User: The target is the ferritin-like metal-binding protein YciE from Ferrimonas marina, or possibly one domain of it. The site is a mostly helical surface, and the binder is a 74-residue minibinder.

Target: MDLSELHQALVSKLGSNQVIHSAMGTLGALIPILYQHLDHAKPAADPSAAIAEAELAMEQLKALAGPEAVQKQLERRMAALNSKLGQMAEVEGVHLAAIHLWGAERQIIKTMGDAGGLIYALNRYQNQQSGTLSMVINALVECQVMCTRLHYLFDDQAIRLHKEKGLQRLRQTL

Starting binder: VSFDEEDEEAEELLEEYGEAFLEAAKEGERALPKLMAKVFLELPKKYSPAFAAAIIGNLYQEAKENGGSLYDSD

Structure prediction before any mutation:
Amino acid sequence: MDLSELHQALVSKLGSNQVIHSAMGTLGALIPILYQHLDHAKPAADPSAAIAEAELAMEQLKALAGPEAVQKQLERRMAALNSKLGQMAEVEGVHLAAIHLWGAERQIIKTMGDAGGLIYALNRYQNQQSGTLSMVINALVECQVMCTRLHYLFDDQAIRLHKEKGLQRLRQTL
Amino acid sequence: VSFDEEDEEAEELLEEYGEAFLEAAKEGERALPKLMAKVFLELPKKYSPAFAAAIIGNLYQEAKENGGSLYDSD
């Protein structure tokens, strides 16, 4: 079963309400973990597992919101970022260019804010308020972009390892 | 978890934190995320994670809309 089929099967089994509630909780747990890396007074916890769980939750949200619409918005957002970052993005890619131009701490702050924005959009969508699916798709894409950027800021291999363990758990729940 | 504006517990939480979130949005790029992170450590101790997230997401979004462009990374 490929990954797209896996996430669609999970959404079908769990239902949209449970997928949304779980995603809101997962995103909420990520925020204070990321803040620790801005708070220089204490050692920060390893964020790899929380980032991996957020990425898995976002794949379920993508399946729920419409994978084609989400992918199209992601491509539009990445094209906009490439255009904005110009030659820097052509040399080293959008994510490193963004980090070098705007700074690592600002990327962490933006990730926390984008997670909060997605939580807000999910809650509005669950309450069936007008026009909220496009809000979810836009907020989801912002979070996907930022979670990919976190692989450059933190331990890419640790995140990938936790994500693979999480995928194994999800396959076993089907 | 969803809530509506007539939910007494949700109204109390929104009132309790509302001004603090609005003030944090005006103080600088770190203050609102810091407050959001602090409250995300506190509210899930008493409420379900999804309910806590719904409250905090609402507080964050309302404050961000009143705080201007400090939270937009280009």

How do they fit together?

Reply: All structures and binding effects here are model predictions, and experiments might disagree. The binder's second helix lies against target I31, P32, Y35 and M112, with charged contacts at the edge. Its third helix covers M24, G113, G116 and Y120, and its tail reaches W102. Each mutant is compared with the reference, the best design so far, and mutations always refer to the binder.

User: What does Y60->F + D74->G do?

Reply: It is predicted to be strongly deleterious. In the third helix, F60 keeps the tyrosine's contacts with target G113 and G116. At the tail, G74 only grazes target W102, which aspartate rested against, and binder M36 loses target M112. These changes do not clearly explain so large a drop. The starting design remains the reference.

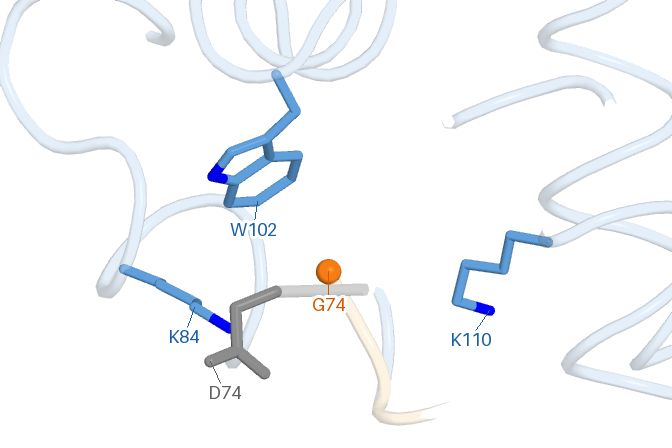
D74->G near target K84, W102 and K110, with the old side chain gray, the new one orange and target residues blue. Only one of the repeated predictions is pictured each time, with dashes for its possible hydrogen bonds; the discussion ignores those that don't recur across predictions.

User: And V1->M + G57->A + Q61->M?

Reply: This mutant is predicted to be beneficial and becomes the reference. In the third helix, A57 nestles against target I119 and Y120, which glycine hardly reached. M61 keeps glutamine's contact with target Y120 and adds G117. Better nonpolar packing plausibly outweighs the loss of binder V1's hold on target H21 and Q126, though no mutation is tested alone.

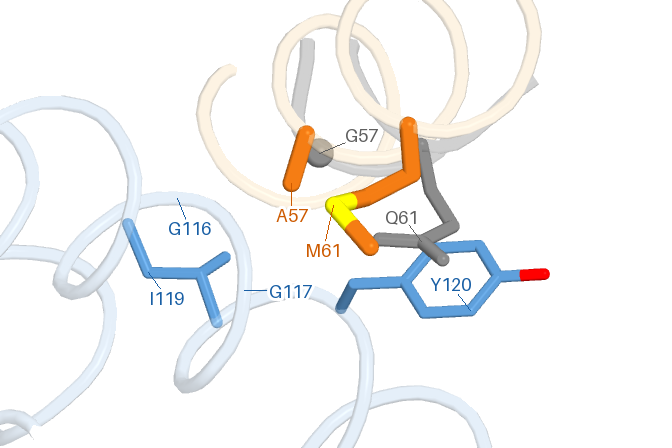
G57->A and Q61->M with target G116, G117, I119 and Y120.

User: How about E29->F + A53->W?

Reply: The pair is predicted to be highly deleterious, so it is dropped. In the second helix, F29 leans on target I109, which glutamate only brushed. In the third, W53 keeps target M24 but trades I119 for G25 and G28. Binder M36 and A37 lose target M112 and I31, respectively, suggesting that the added bulk unseats the second helix.

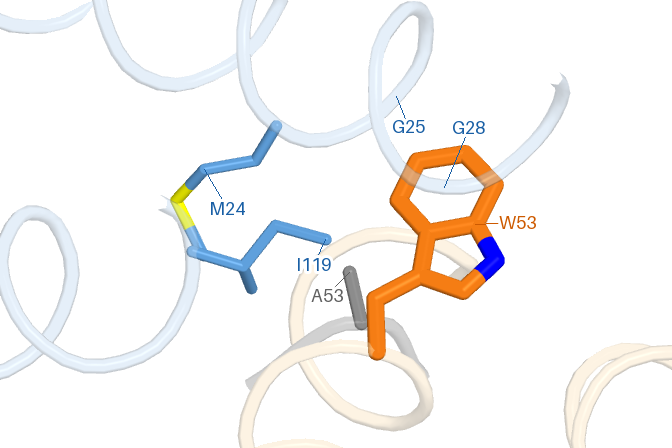
A53->W beside target M24, G25, G28 and I119.

User: What happens with R30->A + Y71->H + S73->T?

Reply: The predicted effect is strongly deleterious, and the reference stays. Alanine at 30, in the second helix, still touches target I109 but cannot form arginine's salt bridge with E105, a likely cost. In the tail, position 71 has no lasting contact either way, while T73 meets target R106. Binder M36 again loses target M112.

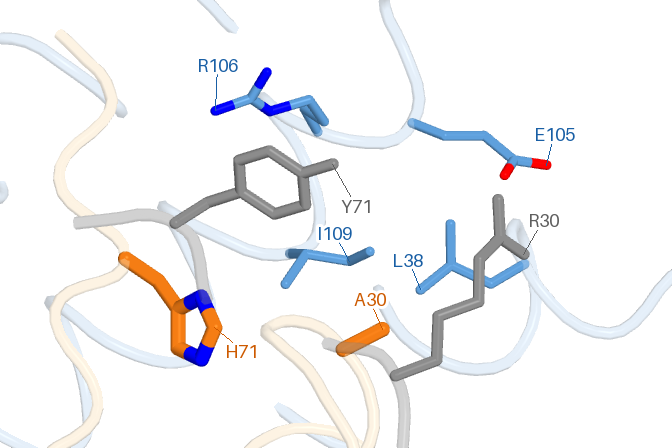
R30->A and Y71->H with target L38, E105, R106 and I109.

User: What about Y60->K + E62->S?

Reply: It is predicted to be severely deleterious and is discarded. The mutant has no reliable placement on the target, so its contacts cannot be read. Both sites are in the third helix, where Y60 covered target G113 and E62 had no stable partner. Replacing a flat ring with a flexible, charged chain is the likelier problem.

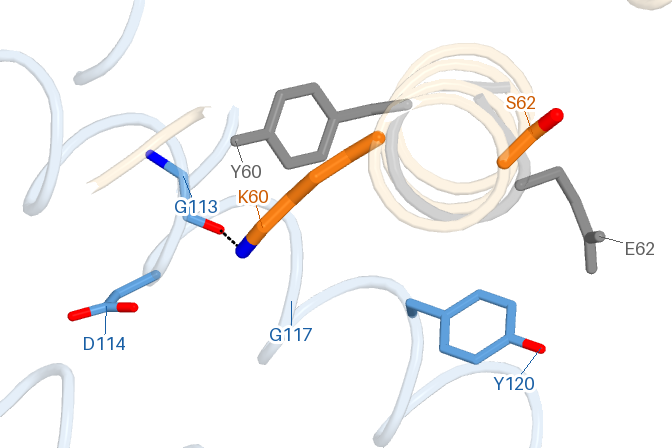
Y60->K and E62->S near target G113, D114, G117 and Y120.

User: How does E29->P + S73->G fare?

Reply: The pair is predicted to be beneficial, making it the new reference. P29 only skims target I109, much as glutamate did, but proline can suit the start of a helix. G73 also makes only light contact, while its neighbor D74 gains target L81 and a backbone hydrogen bond to R149. Glycine's flexibility may help the tail settle, though the two effects cannot be separated.

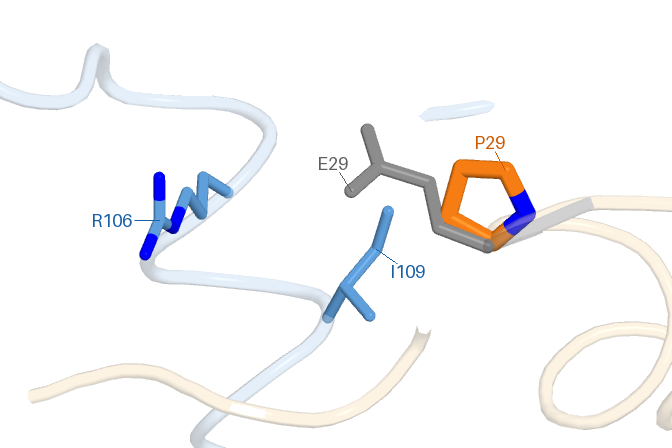
E29->P beside target R106 and I109.

User: And R30->F + F40->I + M61->I?

Reply: Together they are predicted to be strongly deleterious, and none is kept. F30 touches target I109 but gives up arginine's salt bridge to E105 and hydrogen bond to the L38 backbone. Further along the second helix, I40 retains target I31 and P32 but no longer reaches G28. I61 preserves methionine's contacts, so suspicion falls on the other two.

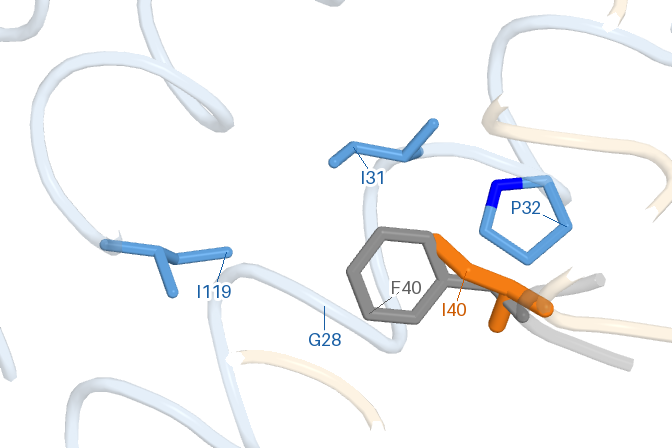
F40->I with target G28, I31, P32 and I119.

User: What does F40->W + L41->F + A57->V do?

Reply: This mutant is predicted to be highly deleterious, leaving the reference in place. No dependable bound arrangement emerges. Binder F40 and L41 sat against target P32, and A57 against I119 and Y120. All three replacements are larger, so crowding is a reasonable guess, without a single culprit.

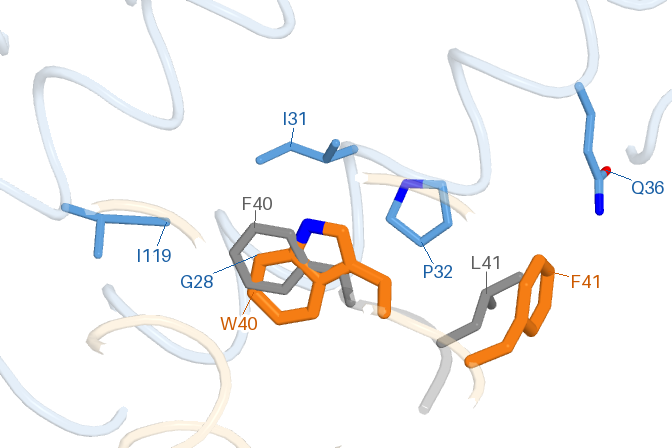
F40->W and L41->F near target G28, I31, P32, Q36 and I119.

User: How about N66->R + L70->K + D74->G?

Reply: The combination is predicted to be neutral and is not adopted. Positions 66, in the third helix, and 70, in the tail, stay clear of the target. G74 exchanges aspartate's salt bridges to target R77 and K84, and its other contacts, for a backbone hydrogen bond to R77. Those bridges appear dispensable, perhaps because exposed charges are already well solvated.

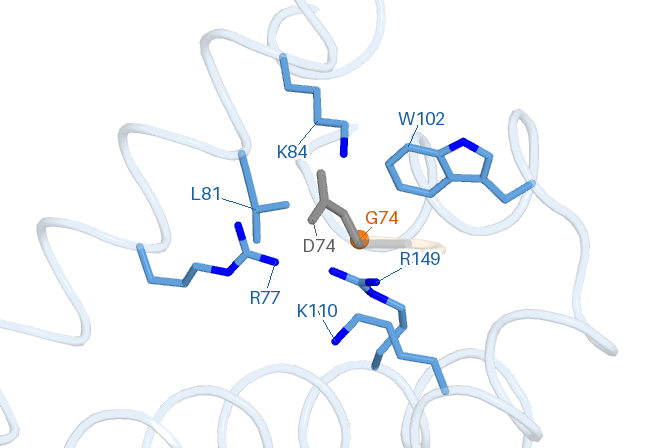
D74->G among target R77, L81, K84, W102, K110 and R149.

User: What about K34->L + P49->A?

Reply: It is predicted to be deleterious, so the reference holds. L34 lies against target Y35 as lysine did, and A49, in the third helix, grazes target G25 as proline did. The differences lie nearby: binder P33 and M36 lose target M112, and A37 loses P32. Despite some new contacts, the second helix may be less well seated.

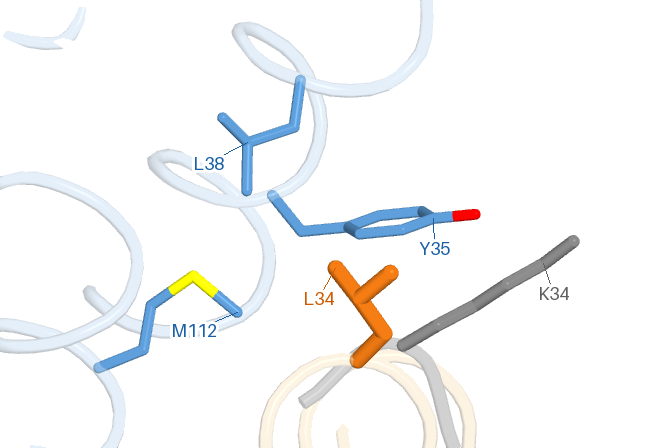
K34->L with target Y35, L38 and M112.

User: And A50->G + A53->G + A54->G?

Reply: These are predicted to be strongly deleterious and are left behind. The alanines, all in the third helix, touched target H21, M24, I119 and N123. The glycines make only glancing contacts, the binder shifts, and its A37 and F40 lose target P32. Removing the methyl groups probably costs both packing and helix stability.

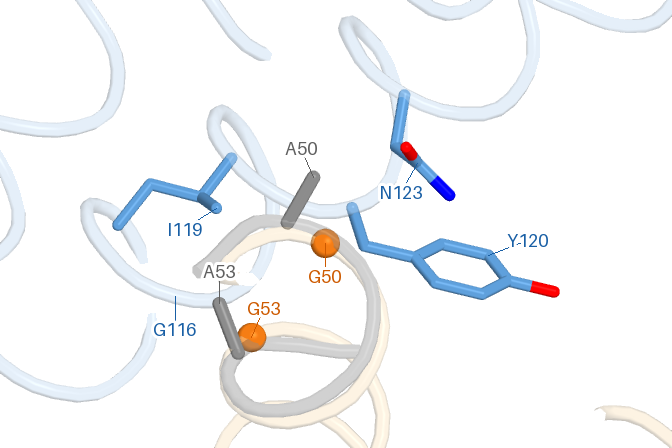
A53->G and A50->G near target G116, I119, Y120 and N123, with the old binder laid onto the new pose.

User: What happens with R30->K + A37->G?

Reply: The predicted result is deleterious, with no change of reference. K30 keeps the salt bridge to target E105 and touches I109, but loses arginine's hydrogen bond to the L38 backbone. In mid-helix, G37 merely brushes target P32 and Y35, where alanine fitted closely. Either loss could matter.

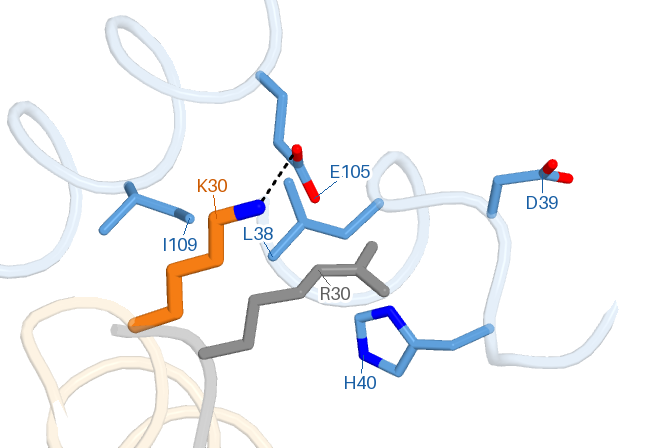
R30->K beside target L38, D39, H40, E105 and I109.

User: How does F40->N + N58->L + Y60->S fare?

Reply: It is predicted to be severely deleterious and is set aside. N40 keeps target P32 but loses G28 and I31, and S60 no longer covers G113. L58, in the third helix, meets target Y120 as asparagine did. Small polar side chains probably cannot replace rings over glycines, which leave the target's backbone exposed.

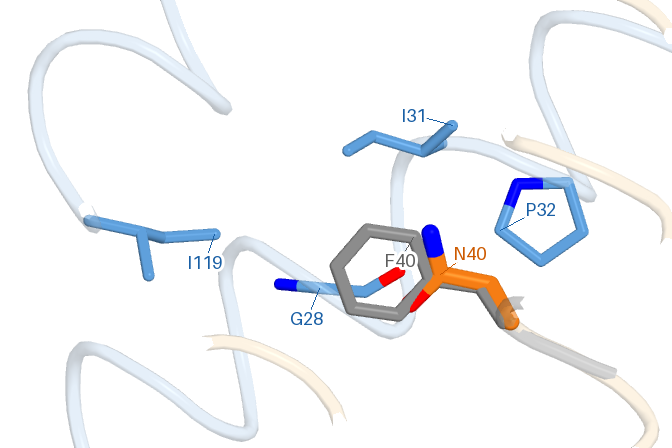
F40->N with target G28, I31, P32 and I119.

User: What about P33->V + P44->K + D74->G?

Reply: This one is predicted to be beneficial and takes over as the reference. In the second helix, V33 keeps proline's contact with target M112 and adds I109, while binder R30 and A37 regain target I109 and I31. Position 44 touches nothing consistently, before or after. G74 sheds aspartate's side-chain contacts but keeps the backbone hydrogen bond to target R149. Valine's packing is a plausible source of the gain, although removing prolines may also help the helix.

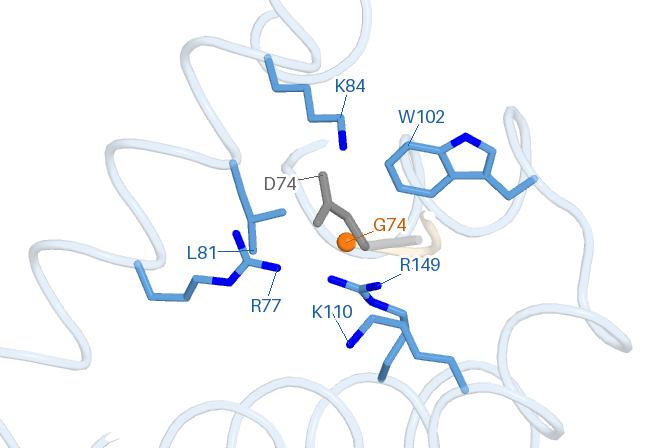
D74->G near target R77, L81, K84, W102, K110 and R149.

User: And D4->K + L14->F + Y60->F?

Reply: The mutant is predicted to be neutral, so the reference stands. Positions 4 and 14, in the first helix, make no lasting target contact in either form. F60 covers target G113 like tyrosine and also touches G116, suggesting that the hydroxyl is unnecessary.

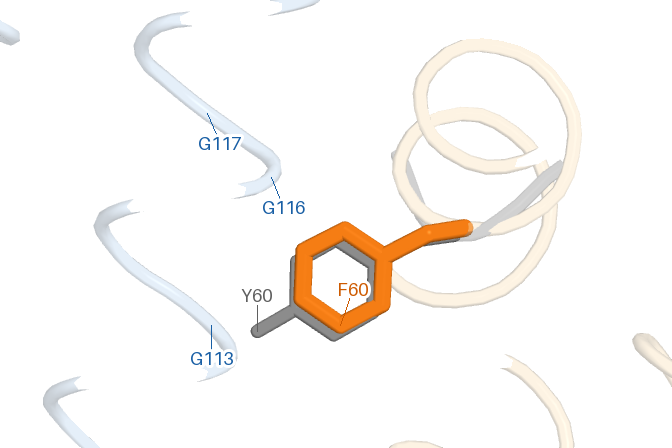
Y60->F over target G113, G116 and G117.

User: What does E15->D + K26->R + Y60->F do?

Reply: Its predicted effect is neutral, and it is not carried forward. Both first-helix mutations conserve charge and stay off the interface. F60 again lies over target G113 and G116, while binder G73 loses a backbone hydrogen bond to target R149 at no evident net cost.

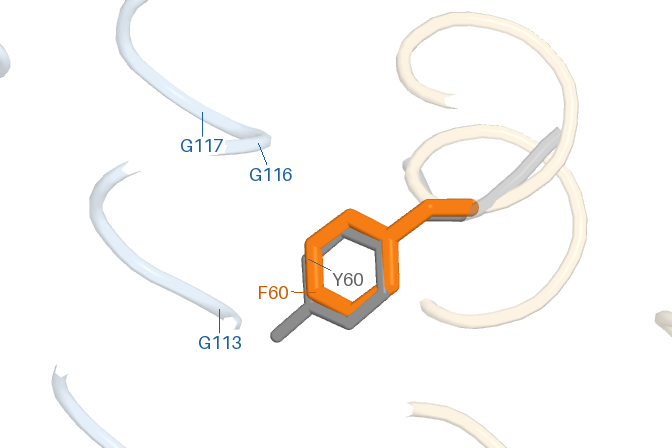
Y60->F beside target G113, G116 and G117.

User: How about A37->G + A50->F + M61->L?

Reply: They are predicted to be strongly deleterious and are dropped. G37 loses alanine's close fit against target I31, P32 and Y35. F50 and L61 keep their predecessors' partners, target H21 and Y120, while the tail loses hydrogen bonds to R106 and R149. Both mutants containing G37 suffer, which points to that methyl group, though the bulk of F50 may contribute.

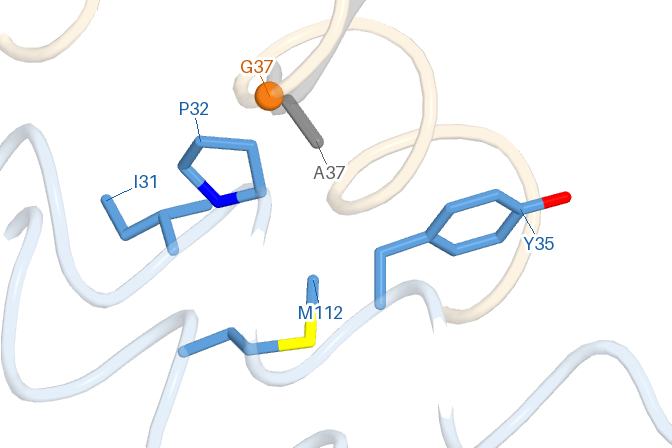
A37->G with target I31, P32, Y35 and M112.

User: What happens with A54->N + N58->M + G74->Y?

Reply: This is predicted to be neutral, and the reference is unchanged. N54 touches target M24 and hydrogen-bonds to N123, both of which alanine only skimmed, and M58 keeps Y120. Y74 rests against target R106 and K110, but the tail loses its salt bridge to K84 and hydrogen bonds to R106 and R149. Gains and losses may cancel.

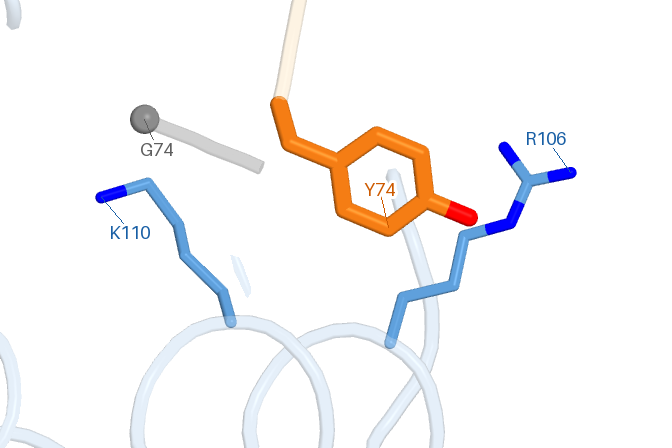
G74->Y near target R106 and K110, with the old binder laid onto the new pose.

User: Which design comes out best, and what does this target want?

Reply: The best carries V1->M + E29->P + P33->V + P44->K + G57->A + Q61->M + S73->G + D74->G. It is predicted to bind much better than the start, with a confidently modelled interface.

Final binder: MSFDEEDEEAEELLEEYGEAFLEAAKEGPRALVKLMAKVFLELKKKYSPAFAAAIIANLYMEAKENGGSLYDGG

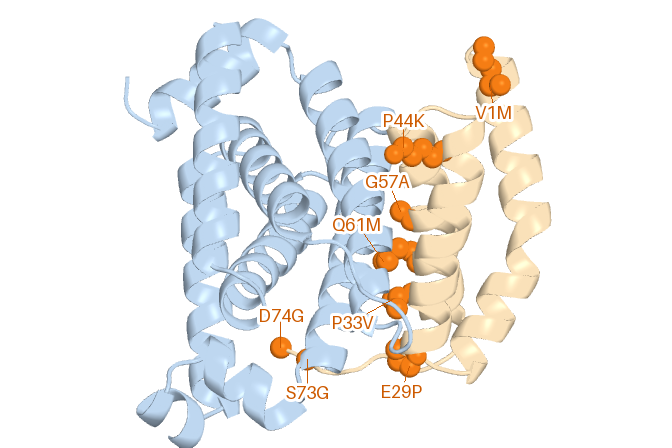
The final complex, with the target pale blue, the binder pale orange and side chains that differ from the start as orange spheres.

The predictions favor closely fitted nonpolar side chains on two helices, though mutations come in groups, so individual roles are inferred. In the binder's second helix, they favor arginine at 30 for target E105 and the L38 backbone, valine at 33 for I109 and M112, alanine at 37 for I31, P32 and Y35, and phenylalanine at 40 for G28 and P32. Binder M36 loses target M112 in many deleterious mutants, so that contact seems worth protecting.

In the third helix, they favor alanines at 50, 53 and 57, facing target H21, M24, I119 and Y120, with tyrosine or phenylalanine at 60 over G113 and methionine at 61 against Y120. The first helix, positions 54 and 58, and the tail's end appear more tolerant, although the outcome with G74 varies with its background.

The predictions argue against glycine or bulky groups at the closely packed alanines 37, 50 and 53, against replacing R30 or F40, and against giving up the aromatic ring at 60.